# Reading an Interface, Round by Round: A Minibinder on a Sce7726 Family Protein

Our target is a Sce7726 family protein from *Ramlibacter henchirensis*, and the sequence shown may be only one domain of it.

Target sequence: MFEELQIEHGSARVDLALIGSELQAYELKSDADDFGRLHNQIHAYNRVFDRITIVTGPLHAQGALKIVPSWWGVMCVSRNAAGALVGETLREASLHDRQDPQSIAMLLWRDEALLALQAEAEQHKTSTRATRTQLQAELARTLGLSALRTAVAQFLLNRTFSIKVPTRSAPSGGLSHPDANYLDSRFQL

Against it we set a minibinder of 65 residues, the first parent sequence.

Starting binder: KIEIPAEILKKFDGDLSENEAILLFIFMENIDEFKEAIKNGDKKKIIELFKKGSKFVKKYLKKLE

Modelled complex:
């Protein structure tokens, strides 16, 4: 699922989040952009996402390799002399261990955090009256990072996108493909 | 490394801005059907997926603006 995602209670914004079995982020830096604010954003991205890729034009590609952490992917999109559009992965994104359970839990709505807690513990009576913030904090303390990431991804995938798509996840002939389901997960309603 | 030939780009009636091109490659990179079509040299499938992806990217960007 691709989405502009607010993190840390809206104090930071990710250009594009991809929600699947992992939480992925893409930071877009066209040739017209600069790197002035990137250092301030790197920590916020690391606290939430499992894989992070910066995508640049040709002018910034080598600079990006030097600036972003080694676990960030770097991709360059350009046009060659023939006018073809070329995407090249200069470094693959890799998993890292800088994630913060509290920051990940803050992505959930109150009811989602409550449901996730009820799946793990018997404290659902106490939790049913707790605030969103209290439930998020308890979830972050209760679940291991892997379980928390999986639960958050599942709830985000169940949310309705702002862009409607045809209902093409149905197994109707060659249009319904597992890989097309990944893109359709971007559009799941 | 993924390449979309200029002849395919011309079929879609317009230049992609740099941001549109970046988003298009992000979407296509995350579609296994597209990766398989590139691997197999299936030009008809590549054109189909690019056209669908390009329409989505333009719609997505308009919604953000």
């Amino acid at each position: 699922m691709f989405e502009e995602l607010q993190i840390e209670h809206g104090s930071a914004r990710v250009d594009l989040a991809l929600i699947g079995s992992e939480l992925q982020a893409y930071e877009l830096k066209s040739d017209a952009d600069d790197f002035g604010r990137l250092h301030n954003q790197i920590h916020a991205y690391n606290r939430v996402f499992d894989r992070i890729t910066i995508v640049t034009g040709p002018l910034h590609a080598q600079g990006a390799l030097k600036i972003v952490p080694s676990w960030w992917g770097v991709m360059c999109v350009s046009r060659n002399a023939a006018g073809a559009l070329v995407g090249e992965t200069l470094r693959e994104a890799s998993l890292h261990d800088r994630q913060d359970p509290q920051s990940i839990a803050m992505l959930l709505w109150r009811d989602e955090a409550l449901l996730a807690l009820q799946a793990e513990a018997e404290q659902h009576k106490t939790s049913t009256r707790a605030t969103r913030t209290q439930l998020q904090a308890e979830l972050a303390r209760t679940l291991g990072l892997s379980a928390l990431r999986t639960a958050v991804a599942q709830f985000l995938l169940n949310r309705t996108f702002s862009i409607k798509v045809p209902t093409r996840s149905a197994p109707s002939g060659g249009l319904s493909h597992p890989d097309a389901n990944y893109l359709d997960s971007r559009f799941q309603l | 490394k993924i390449e979309i030939p200029a002849e395919i780009l011309k079929k879609f009636d317009g230049d992609l801005s740099e941001n549109e091109a970046i988003l298009l490659f992000i979407f296509m990179e995350n579609i296994d059907e597209f990766k398989e079509a590139i691997k197999n040299g299936d030009k008809k499938k590549i054109i189909e997926l690019f056209k669908k992806g390009s329409k989505f990217v333009k719609k997505y960007l308009k919604k953000l603006e």

Now the site. The target offers a nonpolar patch built largely from strands, with L16, L28, V55, V77 and L85 at its heart. Around it lie polar and charged residues: S30, D31, R79, E88 and E92. The binder lays its helix 2 across the patch, while its strand 1 pairs, backbone to backbone, with the target's G87 and L85.

Keep one thing in mind throughout: the structures and the binding outcomes here are all computed, and none has been measured.

In each round, mutations go into the parent sequence, and the result is compared with that parent.

## The middle of helix 2

We begin with I26E/F56V. Binder I26 sits in helix 2 against the target's F2, L16, Y26 and V55. Binder F56, in a loop, has no steady contact with the target.

I26E/F56V // probably a much worse binder, by prediction. The parent sequence stays. The model no longer settles on a trustworthy placement, so there are no new contacts to read. A likely reason is that glutamate brings a negative charge into largely nonpolar surroundings.

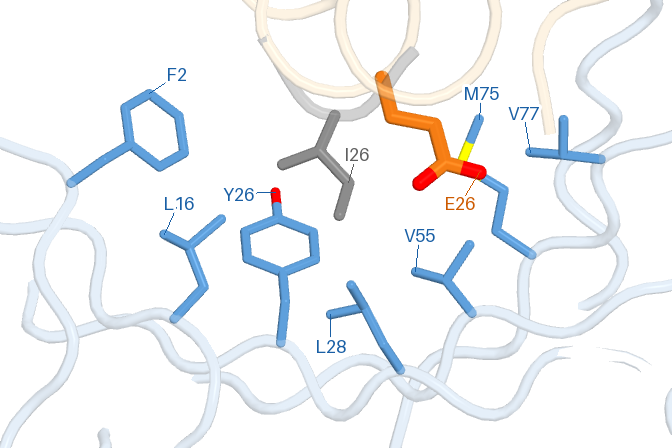
I26E, with the old side chain in gray, the new one in orange and target residues including F2, L16, Y26 and V55 in blue, the variant laid onto the earlier design's pose. Each close-up shows one of several predicted models, with close polar atoms joined by dashes; the text goes by what most predictions agree on, which may be fewer bonds.

Next comes F25I/E29K, also in helix 2. Binder F25 covers the target's M75, V77, L85, V86 and G87. Binder E29 touches nothing steadily, though the target's E92 is in the neighborhood.

F25I/E29K vs. the parent sequence: predicted to be stronger. Both mutations carry forward. I25 keeps V77, L85 and G87 with a smaller side chain, while K29 reaches M75 and forms a salt bridge with the target's E92. That pairing of opposite charges plausibly helps, but the two changes arrive together and can't be separated.

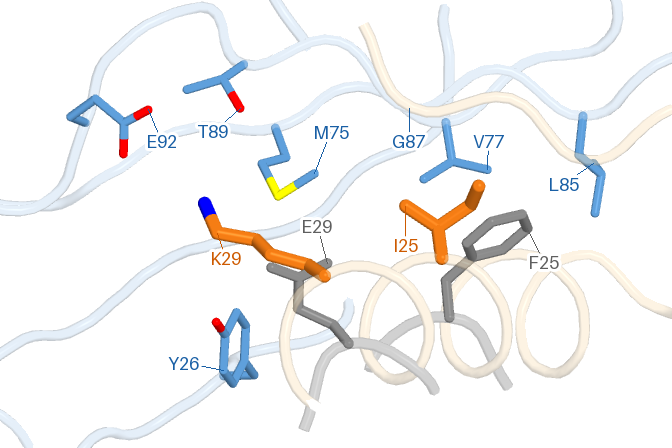
F25I and E29K beside target residues M75, V77, L85, G87 and E92.

The third round is P5W/I26V/K52N. Binder P5, in a loop, only grazes the target's A84. I26 now touches L28 as well as F2, L16, Y26 and V55. K52, in helix 4, has no steady contact.

Here P5W/I26V/K52N is predicted to lower binding by a wide margin, and the parent sequence stays. Again the model finds no dependable placement, so the contacts can't explain the loss or say which mutation causes it.

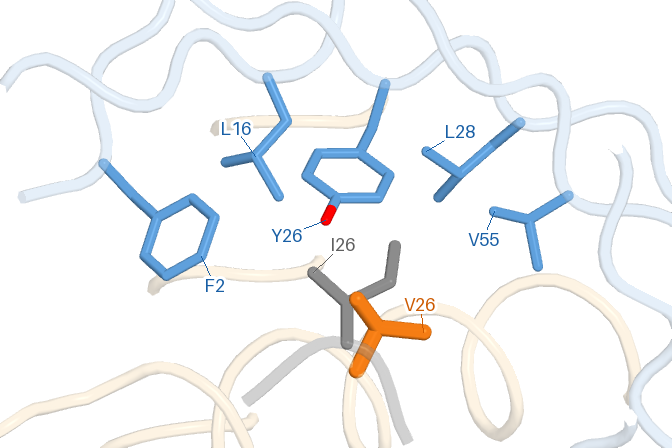
I26V near target residues F2, L16, Y26, L28 and V55, the variant laid onto the earlier design's pose.

Now A21E/I22L. Binder A21 rests against the target's L85, and its neighbor I22 against L28, V55 and V77.

Predicted affinity for the A21E/I22L variant goes up, and both mutations join the parent sequence. E21 keeps L85 and gains a salt bridge with the target's R79. L22 keeps its old partners and adds S30. Binder E18 also gains hydrogen bonds to S30 and to the backbone of A32. The new charge pair at R79 is a reasonable explanation, though not an isolated one.

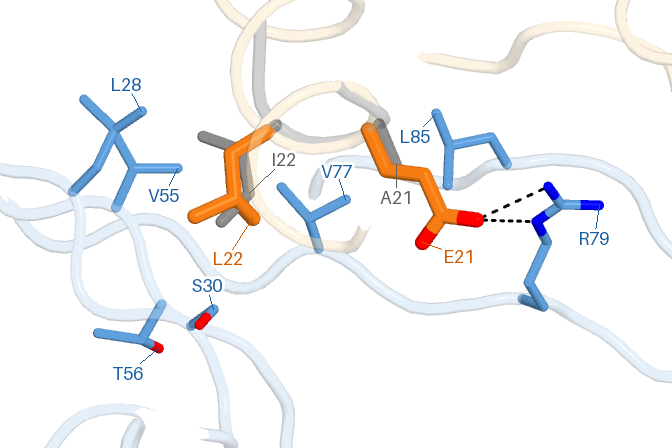
A21E and I22L beside target residues L28, S30, V55, V77, R79 and L85.

What about larger, aromatic side chains? The round is L22W/I25Y. Binder L22 covers the target's L28, S30, V55 and V77; binder I25 covers V77, L85 and G87.

L22W/I25Y // probably a worse binder, in the model's view. The parent sequence stays. W22 actually spreads over more residues, including K29, T56 and G57, and Y25 gains a hydrogen bond to the backbone of G87. But W22 gives up L28, Y25 gives up L85, and binder E18 loses its hydrogen bonds to S30, D31 and A32. Perhaps the bulkier rings disturb the fit nearby.

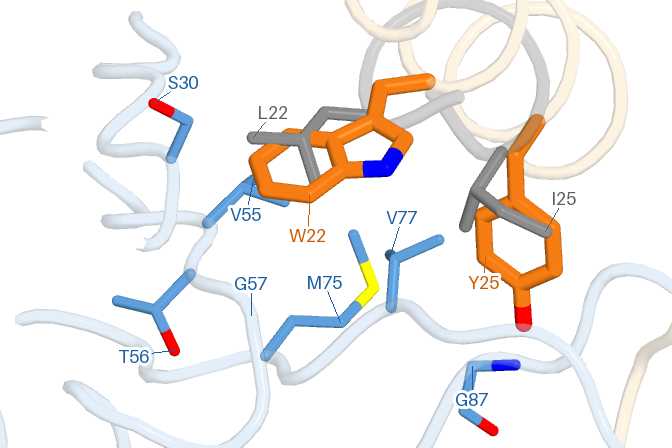
L22W and I25Y beside target residues S30, V55, T56, G57, M75, V77 and G87.

## Charges and ends of helix 2

We turn to K1R/L16G/E21V. Binder K1 lies against the target's E88, binder L16 only skims R79, and binder E21 holds its salt bridge with R79 while touching L85.

K1R/L16G/E21V vs. the parent sequence: predicted to be far weaker. Nothing carries forward. R1 now meets V86 instead of E88, G16 has no steady contact, and V21 turns to V55. Valine has no charge to offer R79, so the lost salt bridge is a plausible contributor, but three mutations share the blame.

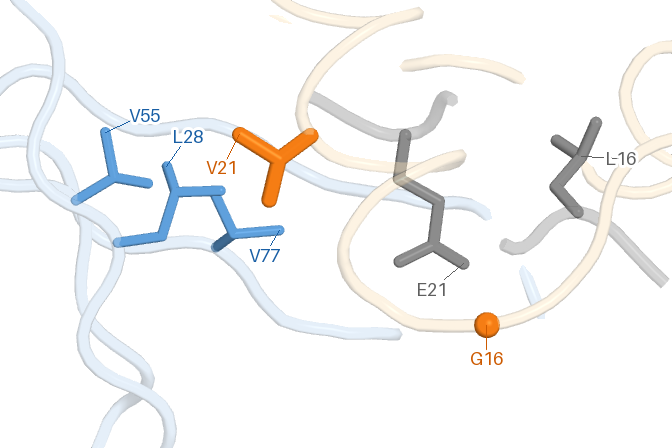
E21V and L16G near target residues L28, V55 and V77, with the old binder laid onto the new pose.

Then I26V/N30K. Binder I26 touches the target's F2, L16, Y26, L28 and V55. Binder N30, near the end of helix 2, touches F2 and L18 and hydrogen-bonds to Y26.

Here I26V/N30K is expected to lower binding sharply, so the parent sequence stays. V26 keeps only Y26 and V55. K30 holds L18 but trades its hydrogen bond with Y26 for one with the target's Q24. The smaller valine covers less nonpolar surface here, which may be part of the cost.

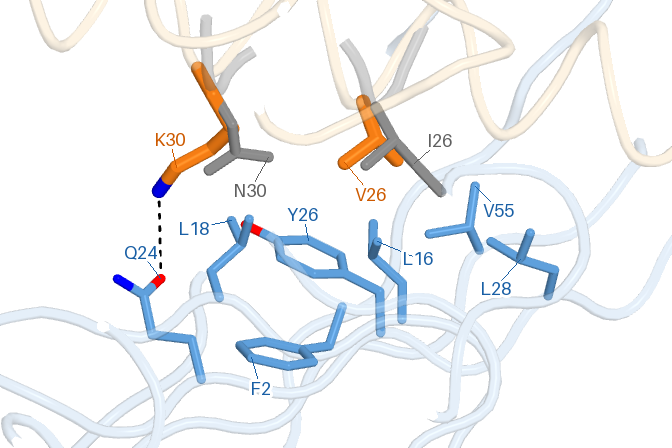
I26V and N30K beside target residues F2, L16, L18, Q24, Y26, L28 and V55.

## The paired strand

Strand 1 is next, with I2S/I4E. Binder I2 pairs through its backbone with the target's G87, and binder I4 does the same with L85. Their side chains touch those same residues.

Predicted affinity for the I2S/I4E variant goes down, and by a lot. The parent sequence stays. No reliable placement emerges. Replacing two nonpolar side chains with a polar one and a charged one probably weakens this edge, though we can't divide the effect between them.

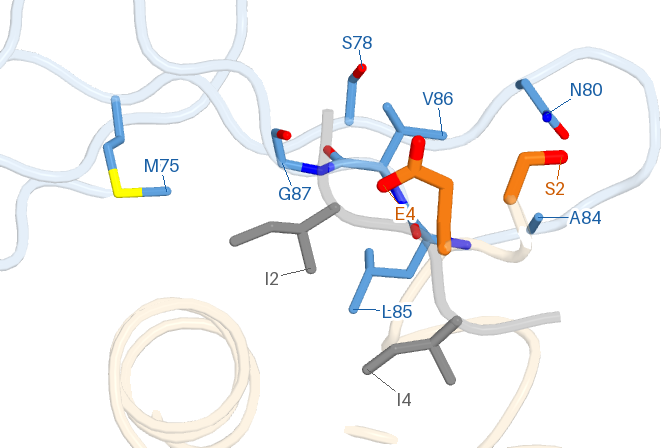
I2S and I4E near target residues A84, L85, V86 and G87, the variant laid onto the earlier design's pose.

## Polar partners along helix 2

The round is L22I/K29E/G53N. Binder L22 touches the target's L28, S30, V55 and V77. K29 touches M75 and pairs with E92. G53, in helix 4, has no steady contact.

L22I/K29E/G53N // probably a worse binder, as modelled, and the parent sequence stays. I22 loses S30, E29 keeps M75 but not the salt bridge, and N53 just brushes M1 and F2. Turning lysine into glutamate sets like charges near each other at the target's E92, a likely part of the problem.

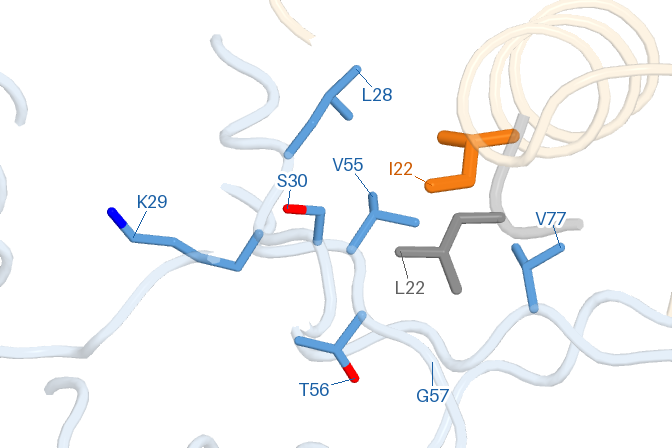
L22I beside target residues L28, S30, V55 and V77.

Now K11I/E18Q/D32I. Binder K11 and D32 have no steady contact. Binder E18 hydrogen-bonds to the target's S30 and to the backbone of D31 and A32, yet its negative charge sits close to that of D31.

K11I/E18Q/D32I vs. the parent sequence: predicted to be stronger. All three mutations carry forward. Q18 still touches S30 and D31, and hydrogen-bonds to both the side chain and the backbone of D31. Glutamine stays polar while removing the repulsion, which may well help. Still, I11 and I32 touch nothing on the target, and any contribution from them is invisible in the contacts.

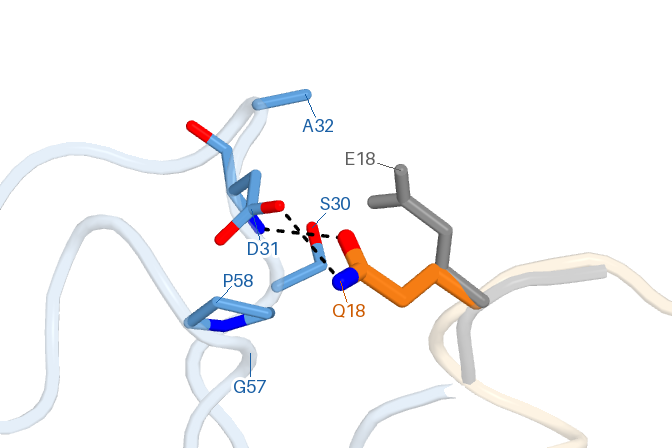
E18Q beside target residues S30, D31 and A32.

## The helix 4 rim

Out at the rim we try E48R/G53R. Binder E48 has no steady contact, and G53 comes only just within reach of the target's E4.

Here E48R/G53R is predicted to keep binding about steady, and the parent sequence stays. R48 still finds no partner, and R53 makes only slight contact with M1. Added charge probably matters little where so little is touched.

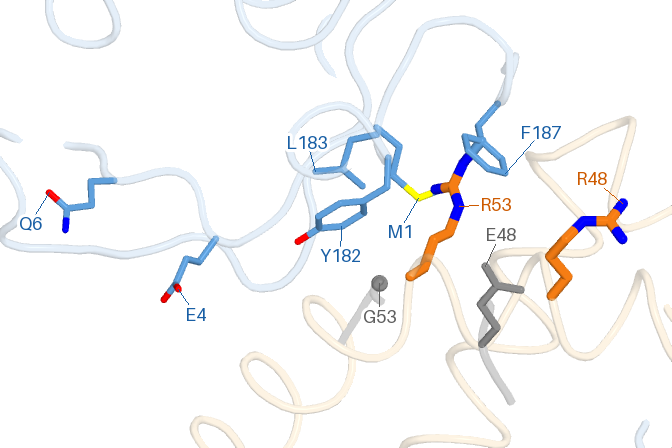
G53R and E48R near target residues M1, E4 and Q6.

## Strand 1 and helix 2 together

I2Q/I26V tests both elements at once. Binder I2 pairs by backbone with the target's G87, while I26 touches L16, Y26, L28 and V55.

Predicted affinity for the I2Q/I26V variant stays about the same, and the parent sequence is kept. Q2 retains the backbone pairing. V26 gives up L28 but touches F2. Both side chains seem tolerable in this combination, perhaps because valine remains nonpolar and the strand's pairing survives.

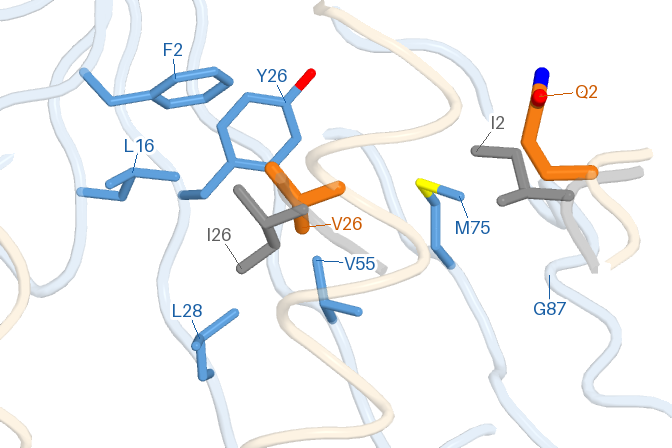
I26V and I2Q beside target residues F2, L16, Y26, L28, V55 and G87.

A related round is I2H/Q18M. Binder I2 again pairs with the target's G87, and Q18 holds S30 and D31 through contacts and hydrogen bonds.

I2H/Q18M // probably a much worse binder, on the computed ranking. The parent sequence stays. H2 keeps the pairing with G87, but M18 leaves S30 and D31 and lightly meets V77, R79 and L85. Binder I4 also loses its backbone pairing with L85. Methionine's nonpolar side chain can't replace glutamine's hydrogen bonds, a plausible part of the loss.

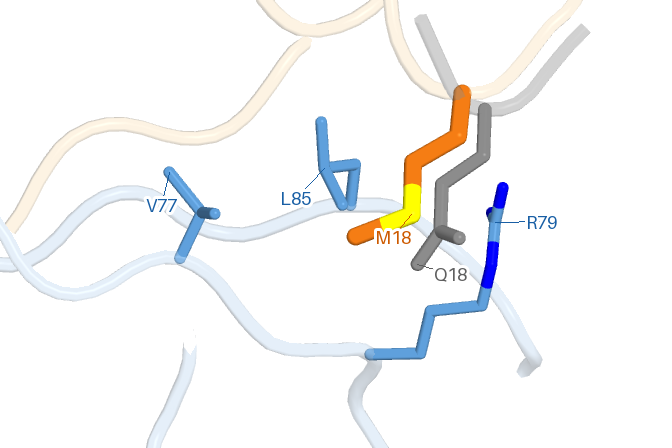
Q18M near target residues V77, R79 and L85, with the old binder laid onto the new pose.

## The outlying loops

K51S/F56L/E65K takes us away from the center. Binder K51 and E65 have no steady contact, and F56 makes only a passing touch on the target's Q6.

K51S/F56L/E65K vs. the parent sequence: predicted to be about equivalent, so the parent stays. S51 and K65 remain without contacts, and L56 lightly touches F2. With so little interface at stake, a small effect is unsurprising.

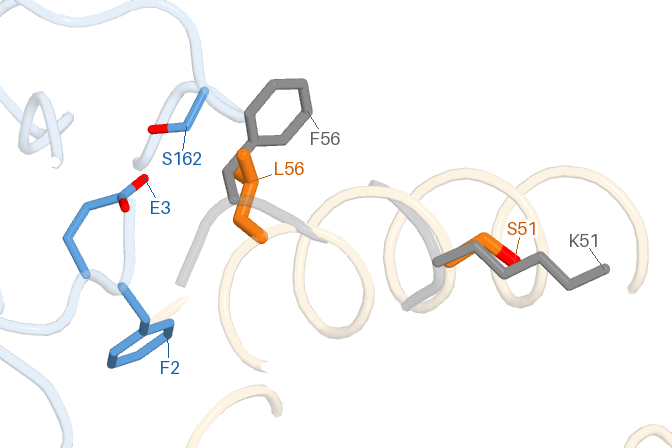
F56L and K51S near target residues F2, E3 and S162, with the old binder laid onto the new pose.

## Where helix 1 meets the patch

Here we have L9E/I25V. Binder L9, in helix 1, touches the target's R79, A84 and L85; binder I25 touches V77, L85 and G87.

Here L9E/I25V is modelled to lower binding greatly, and the parent sequence stays. E9 gains a salt bridge with R79 but loses A84 and L85, and V25 also lets go of L85. The new charge pair apparently doesn't repay the lost nonpolar contact.

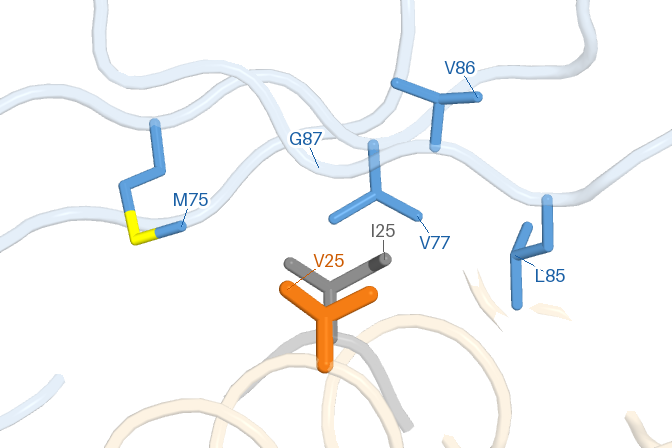
I25V beside target residues M75, V77, L85, V86 and G87.

## L23 and its surroundings

L23H/S54Q/F56N returns to helix 2. Binder L23 touches the target's L28, S54 has no steady contact, and F56 barely meets Q6.

Predicted affinity for the L23H/S54Q/F56N variant stays about the same, and the parent sequence is kept. H23 touches L16 and L28 and hydrogen-bonds to the target's E3. Q54 comes near that same E3, and N56 touches nothing steadily. Polar gains may offset the loss of a leucine.

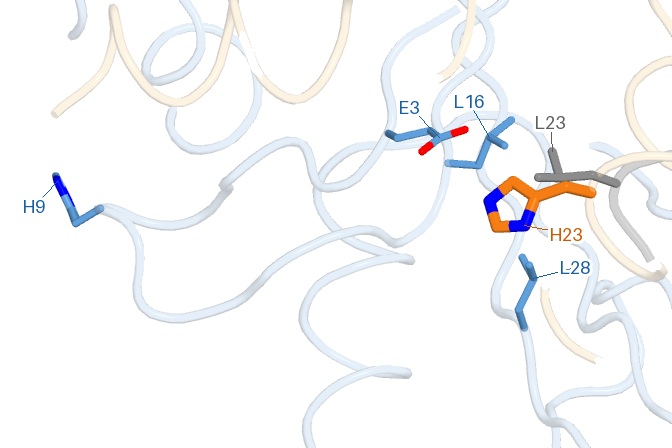
L23H beside target residues E3, L16 and L28.

## What this target wants from a binder

The overall best is therefore the parent sequence carrying F25I, E29K, A21E, I22L, K11I, E18Q and D32I. It is predicted to bind far better than the starting design.

Final binder: KIEIPAEILKIFDGDLSQNEELLLIIFMKNIIEFKEAIKNGDKKKIIELFKKGSKFVKKYLKKLE

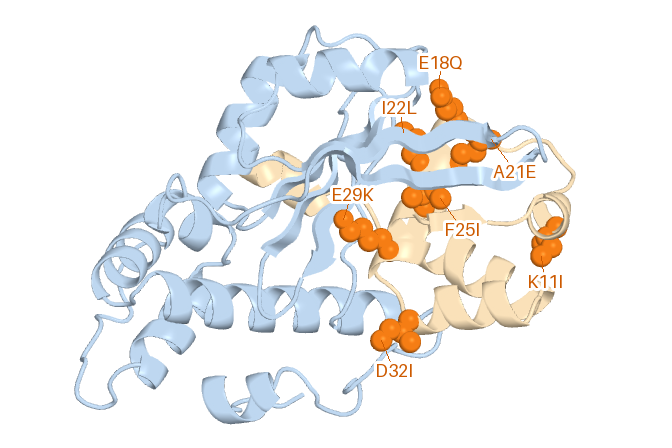
The whole final complex, target in pale blue and binder in pale orange, with side chains that differ from the start as orange spheres.

Helix 2 carries most of this interface, and the predictions favor nonpolar side chains of moderate size facing the patch. Leucine at 22 and isoleucine at 25 sit in the best design; the aromatic pair tried there fares worse. Position 26 wants a nonpolar residue: isoleucine is the safe choice, valine is tolerated in one combination, and glutamate appears in a much weaker one.

Around that core, charge should match the target. Glutamate at 21 can pair with the target's R79, and lysine at 29 with E92. Position 18, beside D31, favors a polar, uncharged glutamine. Asparagine at 30 keeps a hydrogen bond to Y26.

On strand 1, preserve the backbone pairing with G87 and L85. Position 2 tolerates glutamine in one combination, while position 4 is best left nonpolar. Leucine at 9 also looks worth keeping.

Avoid charge against the nonpolar patch, like charges near D31 or E92, and trading polar contacts for grease at 18. The rim positions 48, 51, 53 and 56 offer little leverage. Most of these lessons come from mutations made together, so they are predictions to test one at a time.